Tuning a minibinder against MinC

The target is the probable septum site-determining protein MinC from Photobacterium: MTKMAELKGSSFTLSALHLVDGDIKKATDYLKEKVNQAPNFFASAPVVIDITQAGREINFKQLKEDVKDAGMIPVGVSGCKDARMQNEAKSAGFAIMNAARQAKDMPVTVEPTRIIRTPVRSGQQIYAKNCDLVVMNHVSAGAEIIADGCIHVYGNLRGRAIAGASGQHQAQIFCQNIQSELISIAGNYWLSDKIKAEFWGKGVVISLAENNLNIEHLTL

The starting binder has 65 residues: GFKAVRESYFFDDVSEEAGKEILEIFKNYLKNLEKNGYVKLYPDSLEVTPEGAEIRLFYLKKLSN

Predicted starting complex, target first:
């Protein structure tokens, strides 16, 4: 069981609900509808409300009540722009929370890179826990490769590739021939229809910038 | 709208009393997830069940749309 002293000075993974500019009532009505689709999963869930992209004055008391009415527990706010906003959020009963830096979230141990030299076939799943994954062969359609670190495919990548699976935004995917069903970095994903024709079948590097996937040619 | 993601939060800026409350809320939430078959809890870790993985992946992402 976690002691209070251990909680201080550490980071903790919570669900974040990013509030995007707009009518708070409309957004929370939408949230309530979605929560009702899986009430046993979302009921009483602790959430942090991230207001980085909210462009208007925020009624924090109303926000707290509306998220509660949707069935979750709003525990904190992140992304306050100044001390005035922080004070208003605190007055409404929110804790002020800062997103942990990637370096502070990273495991202290680095596991050796996992290297697979045989084809990864349809129906197979490979998971490189706490390390990078290198596939020195093809990844078939219907196959899935997952790594907490970076993924390298020296061959055709036709299946699904999931890098930074534990939340590492700096993870990247490198491959000789992109033909994927899905690519993902730290939970941000594209299906094959998002990969522009100029990249299809080419060597690429895939990265994450500001929660958006970026793809560029592998220039040698 | 709202966009749901999993993020890590740094507790250095949270008062000790708020931190206790948040931890208790989180522990109770995890117990509810176990009761509903979405996770299995161990003293120092957790395991996400197939049912839990399906719901987490689809609904957390769908909340962002």
């Amino acid at each position: 069981m976690t002691k209070m002293a251990e909680l201080k000075g550490s980071s903790f993974t919570l669900s974040a609900l990013h509030l995007v500019d707009g009518d708070i009532k409309k957004a929370t009505d939408y949230l309530k509808e979605k929560v009702n689709q899986a009430p046993n999963f979302f009921a009483s869930a602790p959430v942090v409300i991230d207001i980085t992209q909210a462009g208007r004055e925020i009624n924090f008391k109303q926000l707290k009540e509306d998220v509660k009415d949707a069935g979750m527990i709003p525990v904190g706010v992140s992304g306050c722009k100044d001390a005035r906003m922080q004070n208003e959020a605190k007055s409404a009963g929110f804790a002020i929370m800062n997103a942990a830096r990637q370096a502070k979230d990273m495991p202290v141990t680095v596991e050796p890179t996992r290297i697979i030299r045989t084809p990864v076939r349809s129906g197979q799943q490979i998971y490189a826990k706490n390390c990078d994954l290198v596939v020195m062969n093809h990844v078939s359609a219907g196959a899935e490769i997952i790594a907490d670190g970076c993924i390298h495919v020296y061959g055709n990548l036709r299946g699904r590739a999931i890098a930074g699976a534990s939340g590492q935004h700096q993870a990247q995917i490198f491959c000789q021939n992109i033909q994927s069903e899905l690519i993902s970095i730290a939970g941000n994903y594209w299906l094959s229809d998002k990969i522009k024709a100029e990249f299809w079948g080419k060597g690429v590097v895939i990265s994450l910038a500001e929660n958006n996937l970026n793809i560029e040619h592998l220039t040698l | 709208g709202f966009k749901a993601v999993r993020e890590s939060y740094f507790f250095d800026d949270v008062s000790e009393e708020a931190g206790k409350e948040i931890l208790e809320i989180f522990k109770n939430y995890l117990k509810n997830l176990e009761k509903n078959g979405y996770v299995k809890l161990y003293p120092d870790s957790l395991e996400v069940t197939p049912e839990g993985a399906e719901i987490r992946l689809f609904y957390l992402k769908k909340l962002s749309n």

The site on MinC includes a strand running from S11 to H18, a helical stretch carrying F41 and F42, and hydrophobic residues such as P46, V75 and M97. All structures and binding effects here are model predictions, so experiments might disagree. Each round mutates the baseline, the best design so far, beginning with a binder that has no reliable placement on the target.

Round 1 tries F10→D, and the prediction suggests essentially unchanged binding. The aspartate, on the binder's first strand, forms a backbone hydrogen bond with MinC's N98, something that needs no particular side chain. The starting design remains the baseline.

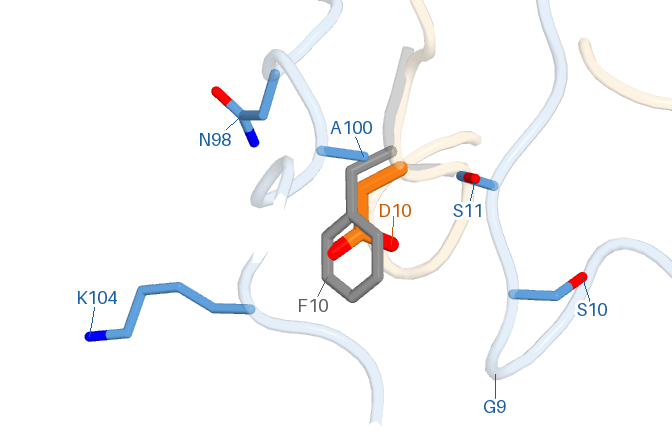
F10→D near MinC's S10, S11 and N98, with the old side chain gray, the new one orange and target residues blue. These views use one predicted model apiece and draw its polar contacts as dashes; the text counts only contacts that most of the models share.

In round 2, S8→R + D13→L + K20→T renders the binder less potent in the model. The mutations span the first strand, a loop and the first helix. Neither version settles convincingly on MinC, so contacts cannot explain the loss, and all three are dropped.

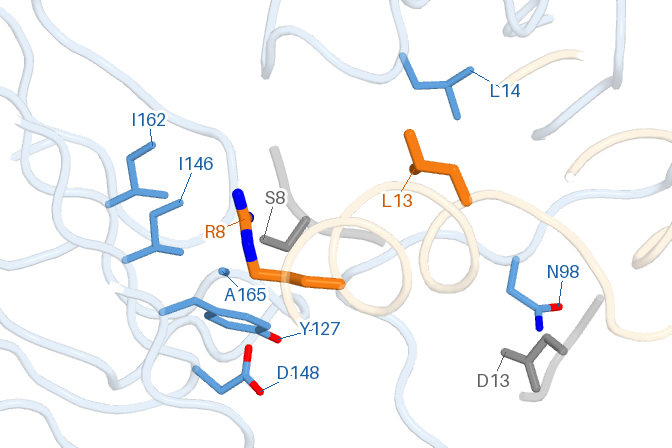
S8→R and D13→L near MinC's L14, N98 and D148, with the old binder laid onto the new pose.

Round 3's mutant, F10→S + F26→Q + Y29→W, is classed as affinity-enhancing by the prediction and becomes the baseline. The binder now has a defined placement. On its first helix, Q26 hydrogen-bonds to the backbone of MinC's T13, and W29 to that of F41, while both rest against the target's P46. The binder's S10 only grazes the surface. The helix pair looks the likelier cause, though this round cannot separate the three.

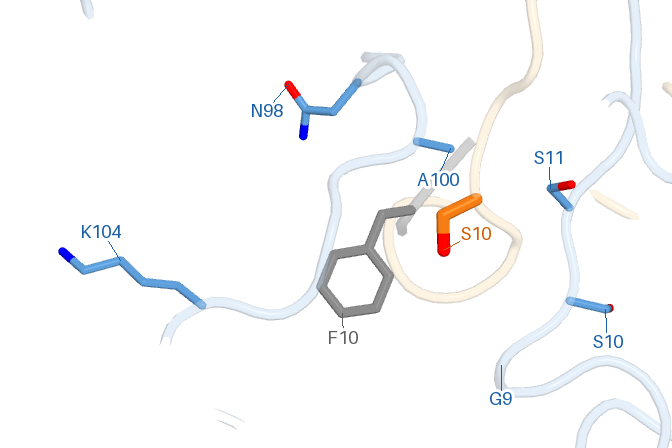
F10→S beside MinC's S10, S11, N98 and A100.

In round 4, modelling A4→L suggests better binding. Alanine on the first strand hardly reaches MinC, whereas leucine nestles against its L17, L31, K34 and F42. Burying more hydrophobic surface plausibly outweighs the contacts that the binder's G1 and F2 lose as it shifts. L4 is kept.

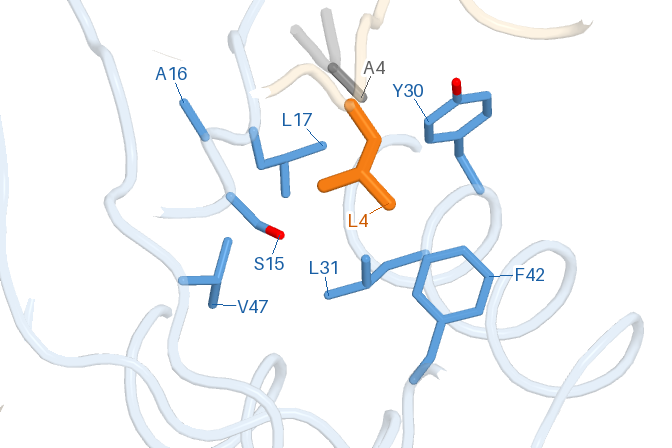
A4→L among MinC's L17, L31 and F42.

Round 5's Y9→F leaves predicted potency about where it was. Although the binder shifts, this strand residue keeps its backbone bond to MinC's F12 and its packing against L14, A16, V48 and M97. The hydroxyl appears dispensable, but with nothing gained, Y9 stays.

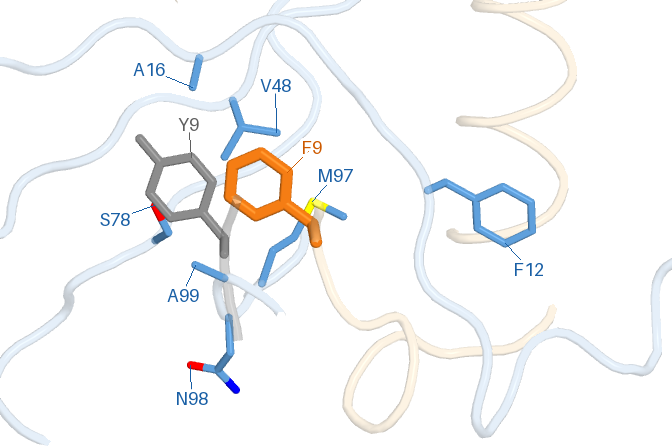
Y9→F among MinC's F12, A16, V48 and M97.

Round 6 brings L23→F, computed to be roughly affinity-neutral. Leucine on the first helix touches MinC's L7 and F12, while phenylalanine meets T2 in a shifted pose. New contacts from the binder's Y59 to the target's Q37 and A38 may even out the trade. The baseline stands.

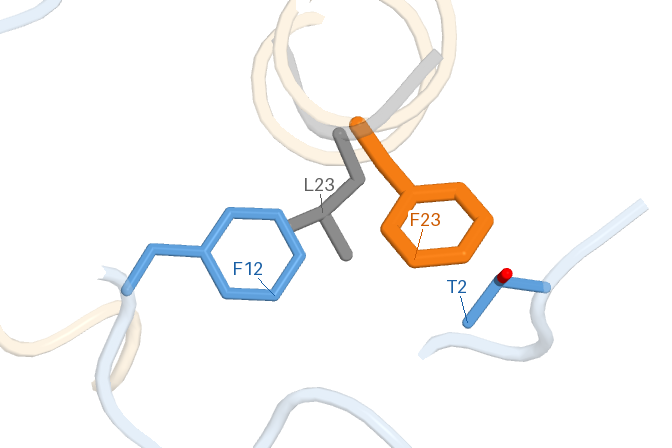
L23→F near MinC's T2 and F12, with the old binder laid onto the new pose.

For I55→Y in round 7, the model points to better binding. Isoleucine on the second helix touches only MinC's F41, while tyrosine also reaches A38, probably because its ring covers more surface. The binder's F11 gains contact with the target's L14 too. Y55 joins the baseline.

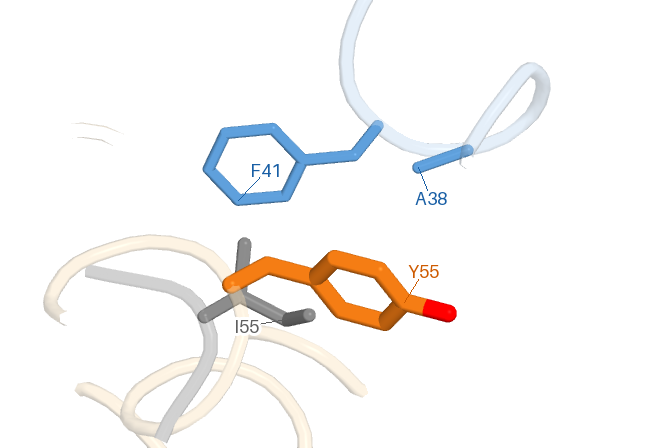
I55→Y beside MinC's A38 and F41.

In round 8, Y59→K is predicted to render the binder more potent, and it is carried forward. This loop residue gives up a hydrogen bond to MinC's S15 and packing with F41 and F42, and lies against G187 instead. The binder shifts, and its N32 bonds to the backbone of the target's N40. The local contacts alone do not explain the gain, which may come from the repositioning.

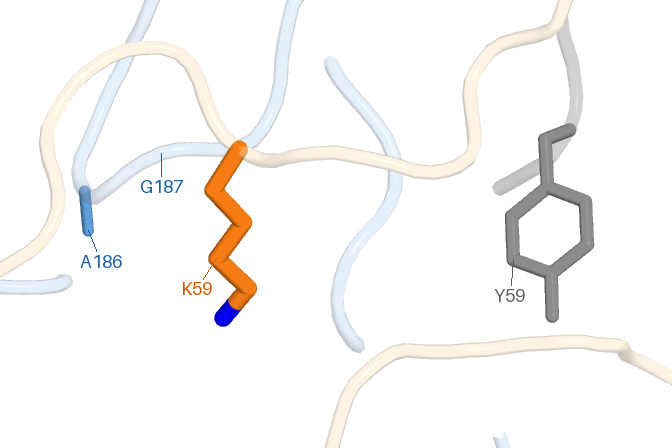
Y59→K near MinC's A186 and G187, with the old binder laid onto the new pose.

Round 9's mutant, K3→P, is predicted to be strongly affinity-reducing. Just before the binder's first strand, proline retains lysine's backbone bond and packing with MinC's H18, but elsewhere the binder's F2, R6 and L57 lose contacts while others form. Proline is rigid and has no backbone NH, so it may strain the entry to the strand. K3 stays.

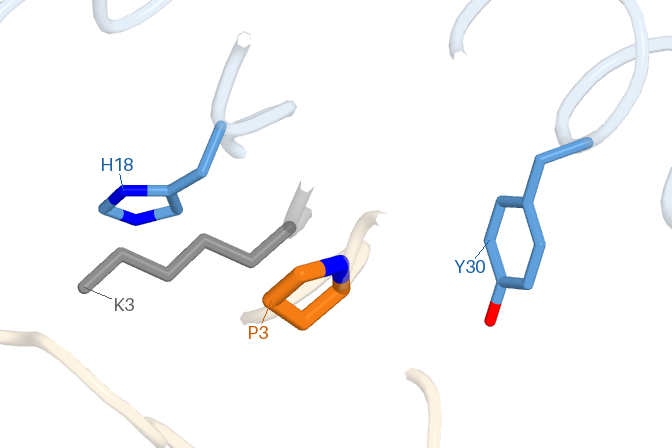
K3→P beside MinC's H18 and Y30.

Modelling L63→Q in round 10 suggests much the same binding. Neither residue holds a lasting contact with MinC from the binder's tail, which probably explains the indifference. The baseline keeps leucine.

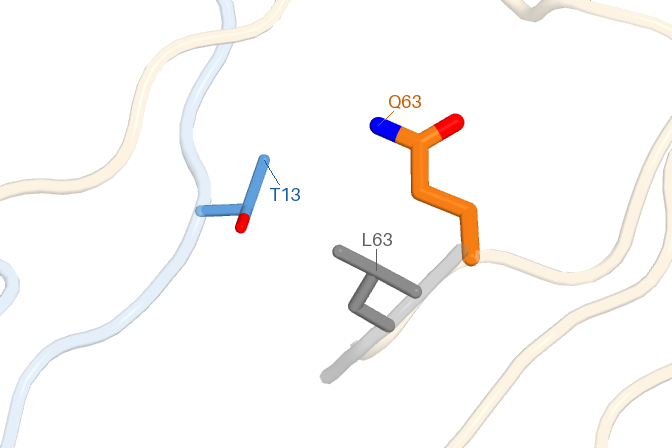
L63→Q and MinC's T13, with the old binder laid onto the new pose.

In round 11, W29→F makes the binder far less potent in the prediction. Phenylalanine still lies against MinC's A45 and P46, but it lacks tryptophan's ring NH, and the bond to the F41 backbone disappears. The binder shifts, and its N32 also loses its bond to the target's N40. An aromatic ring alone seems insufficient here, so W29 stays.

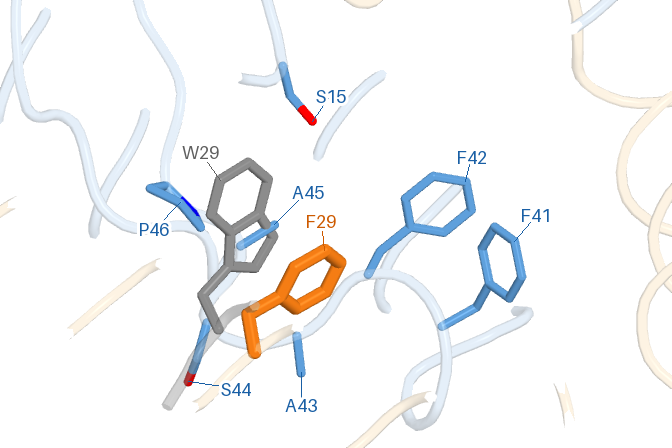
W29→F near MinC's F41, A45 and P46.

Round 12 tests Q26→M, which the model classes as strongly affinity-reducing. Methionine is similar in length and still touches MinC's L14, but it cannot replace glutamine's hydrogen bond to the T13 backbone. That probably leaves a polar group on the target without a partner, a cost that new hydrophobic contacts elsewhere fail to repay. Q26 is retained.

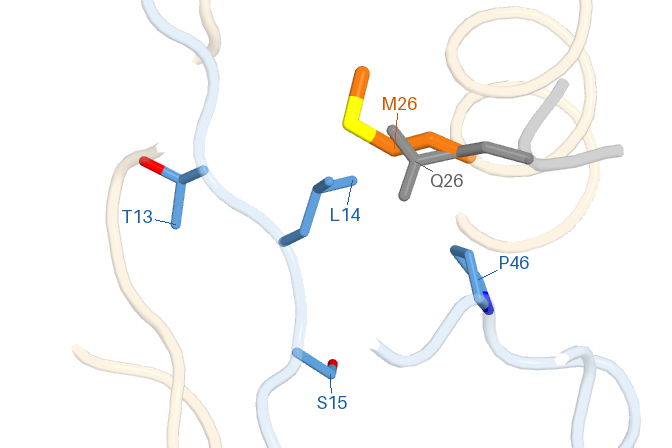
Q26→M beside MinC's T13, L14 and P46.

For K3→P + A18→E + L23→K in round 13, the prediction suggests much poorer binding. P3 now loses the backbone bond to MinC's H18. On the first helix, E18 gains contact with the target's A95 and K23 still touches F12, placing charges beside nonpolar residues. The binder's D12 also loses its bonds to MinC's K8 and G9. Proline was harmful alone, so the share of the other two is unclear. None is kept.

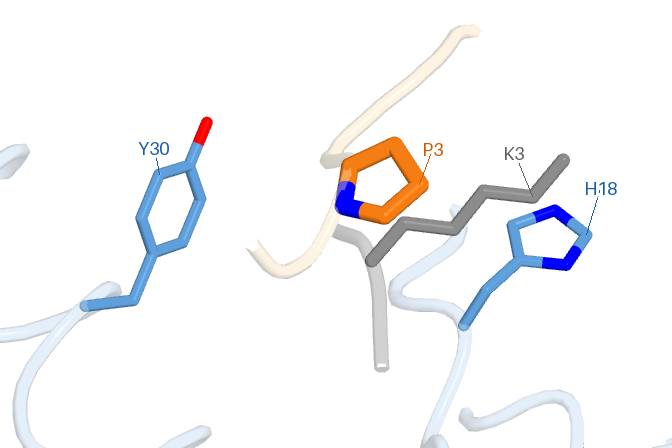
K3→P near MinC's H18 and Y30.

Round 14's I22→W is expected to render the binder far less potent. Isoleucine on the first helix fits against MinC's L14 and V75, and tryptophan adds F12 and P46. However, the binder shifts, and its F11 loses a backbone bond to the target's S10. The large ring likely crowds a space that isoleucine already fills. I22 stays.

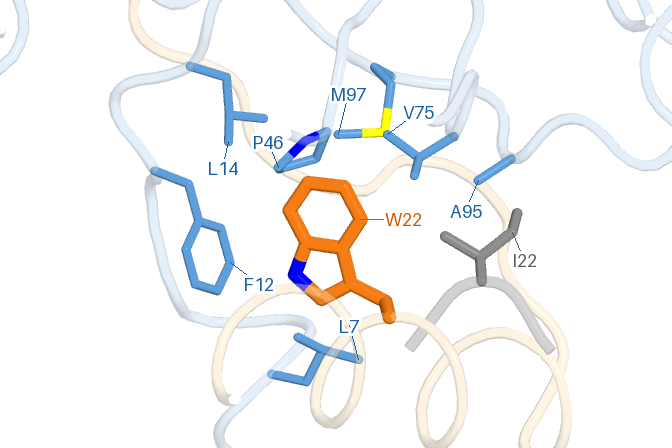
I22→W among MinC's F12, L14, P46 and V75.

Round 15's mutant, E7→W, is computed to be strongly affinity-reducing. Glutamate on the first strand pairs its backbone with MinC's L14 and hydrogen-bonds to H18, despite the target's negatively charged D50 nearby. With tryptophan, the binder can no longer be placed reliably. Added bulk and the loss of a polar partner are both plausible causes, and E7 remains.

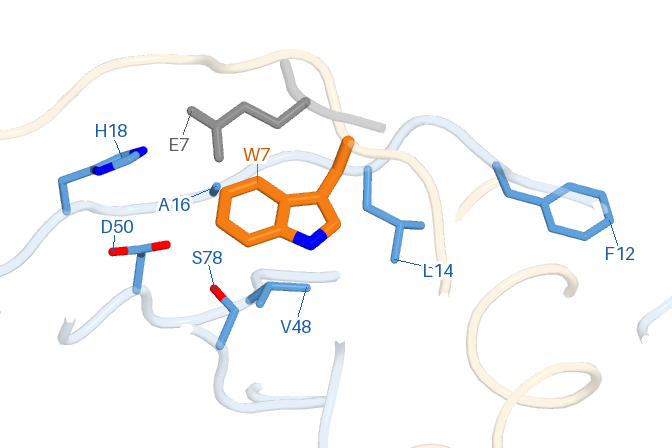
E7→W near MinC's L14, H18 and D50, with the variant laid onto the earlier design's pose.

In round 16, modelling K3→Y + S8→I + D12→Y suggests much poorer binding. Y3 keeps the backbone bond to MinC's H18 and adds contacts. On the strand, I8 trades serine's bonds to the target's T13 and A100 for packing with I146 and A165. In the following loop, Y12 trades bonds to MinC's K8 and G9 for contact with M106. The lost hydrogen bonds may be responsible, but the binder also shifts, and no single mutation can be blamed. The set is discarded.

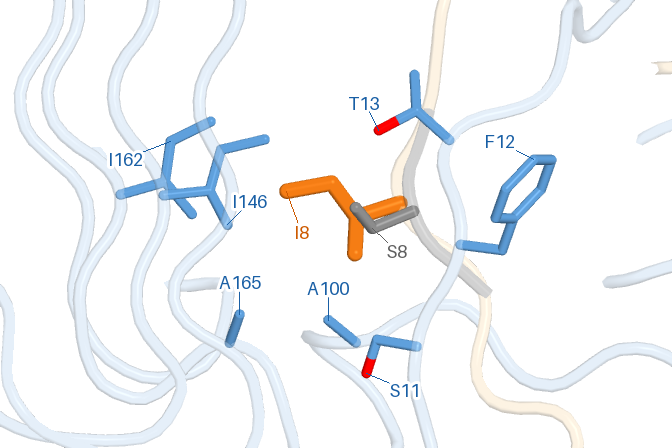
S8→I near MinC's T13, A100, I146 and A165, with the old binder laid onto the new pose.

The best design overall is the baseline from round 8, carrying A4→L + F10→S + F26→Q + Y29→W + I55→Y + Y59→K. It has a confidently modelled interface and is predicted to bind far better than the start.

Its sequence is: GFKLVRESYSFDDVSEEAGKEILEIQKNWLKNLEKNGYVKLYPDSLEVTPEGAEYRLFKLKKLSN

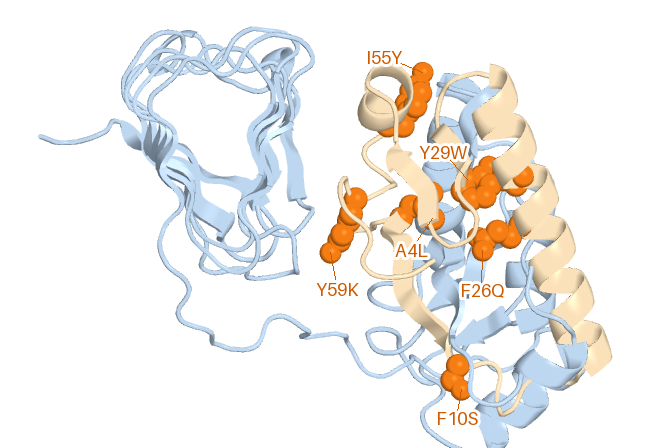
The whole final complex, with MinC pale blue, the binder pale orange and side chains that differ from the start as orange spheres.

The predictions favor a binder that pairs its backbone with MinC's F12 to H18 strand through positions 3, 5, 7 and 9. Along that stretch of the binder, they prefer leucine to alanine at 4 and glutamate to tryptophan at 7, and accept either tyrosine or phenylalanine at 9. On the first helix, they favor side chains that both pack and hydrogen-bond to the target's backbone, namely glutamine at 26 and tryptophan at 29, alongside a moderately sized hydrophobic residue at 22. Tyrosine at 55, covering MinC's A38 and F41, and lysine at 59 each add to predicted binding.

The changes to avoid in the binder, by the same predictions, are proline at 3, tryptophan's bulk at 7 or 22, and purely hydrophobic replacements at 26 or 29. On this target, extra packing does not appear to make up for losing the hydrogen bonds that hold the strand and first helix in place.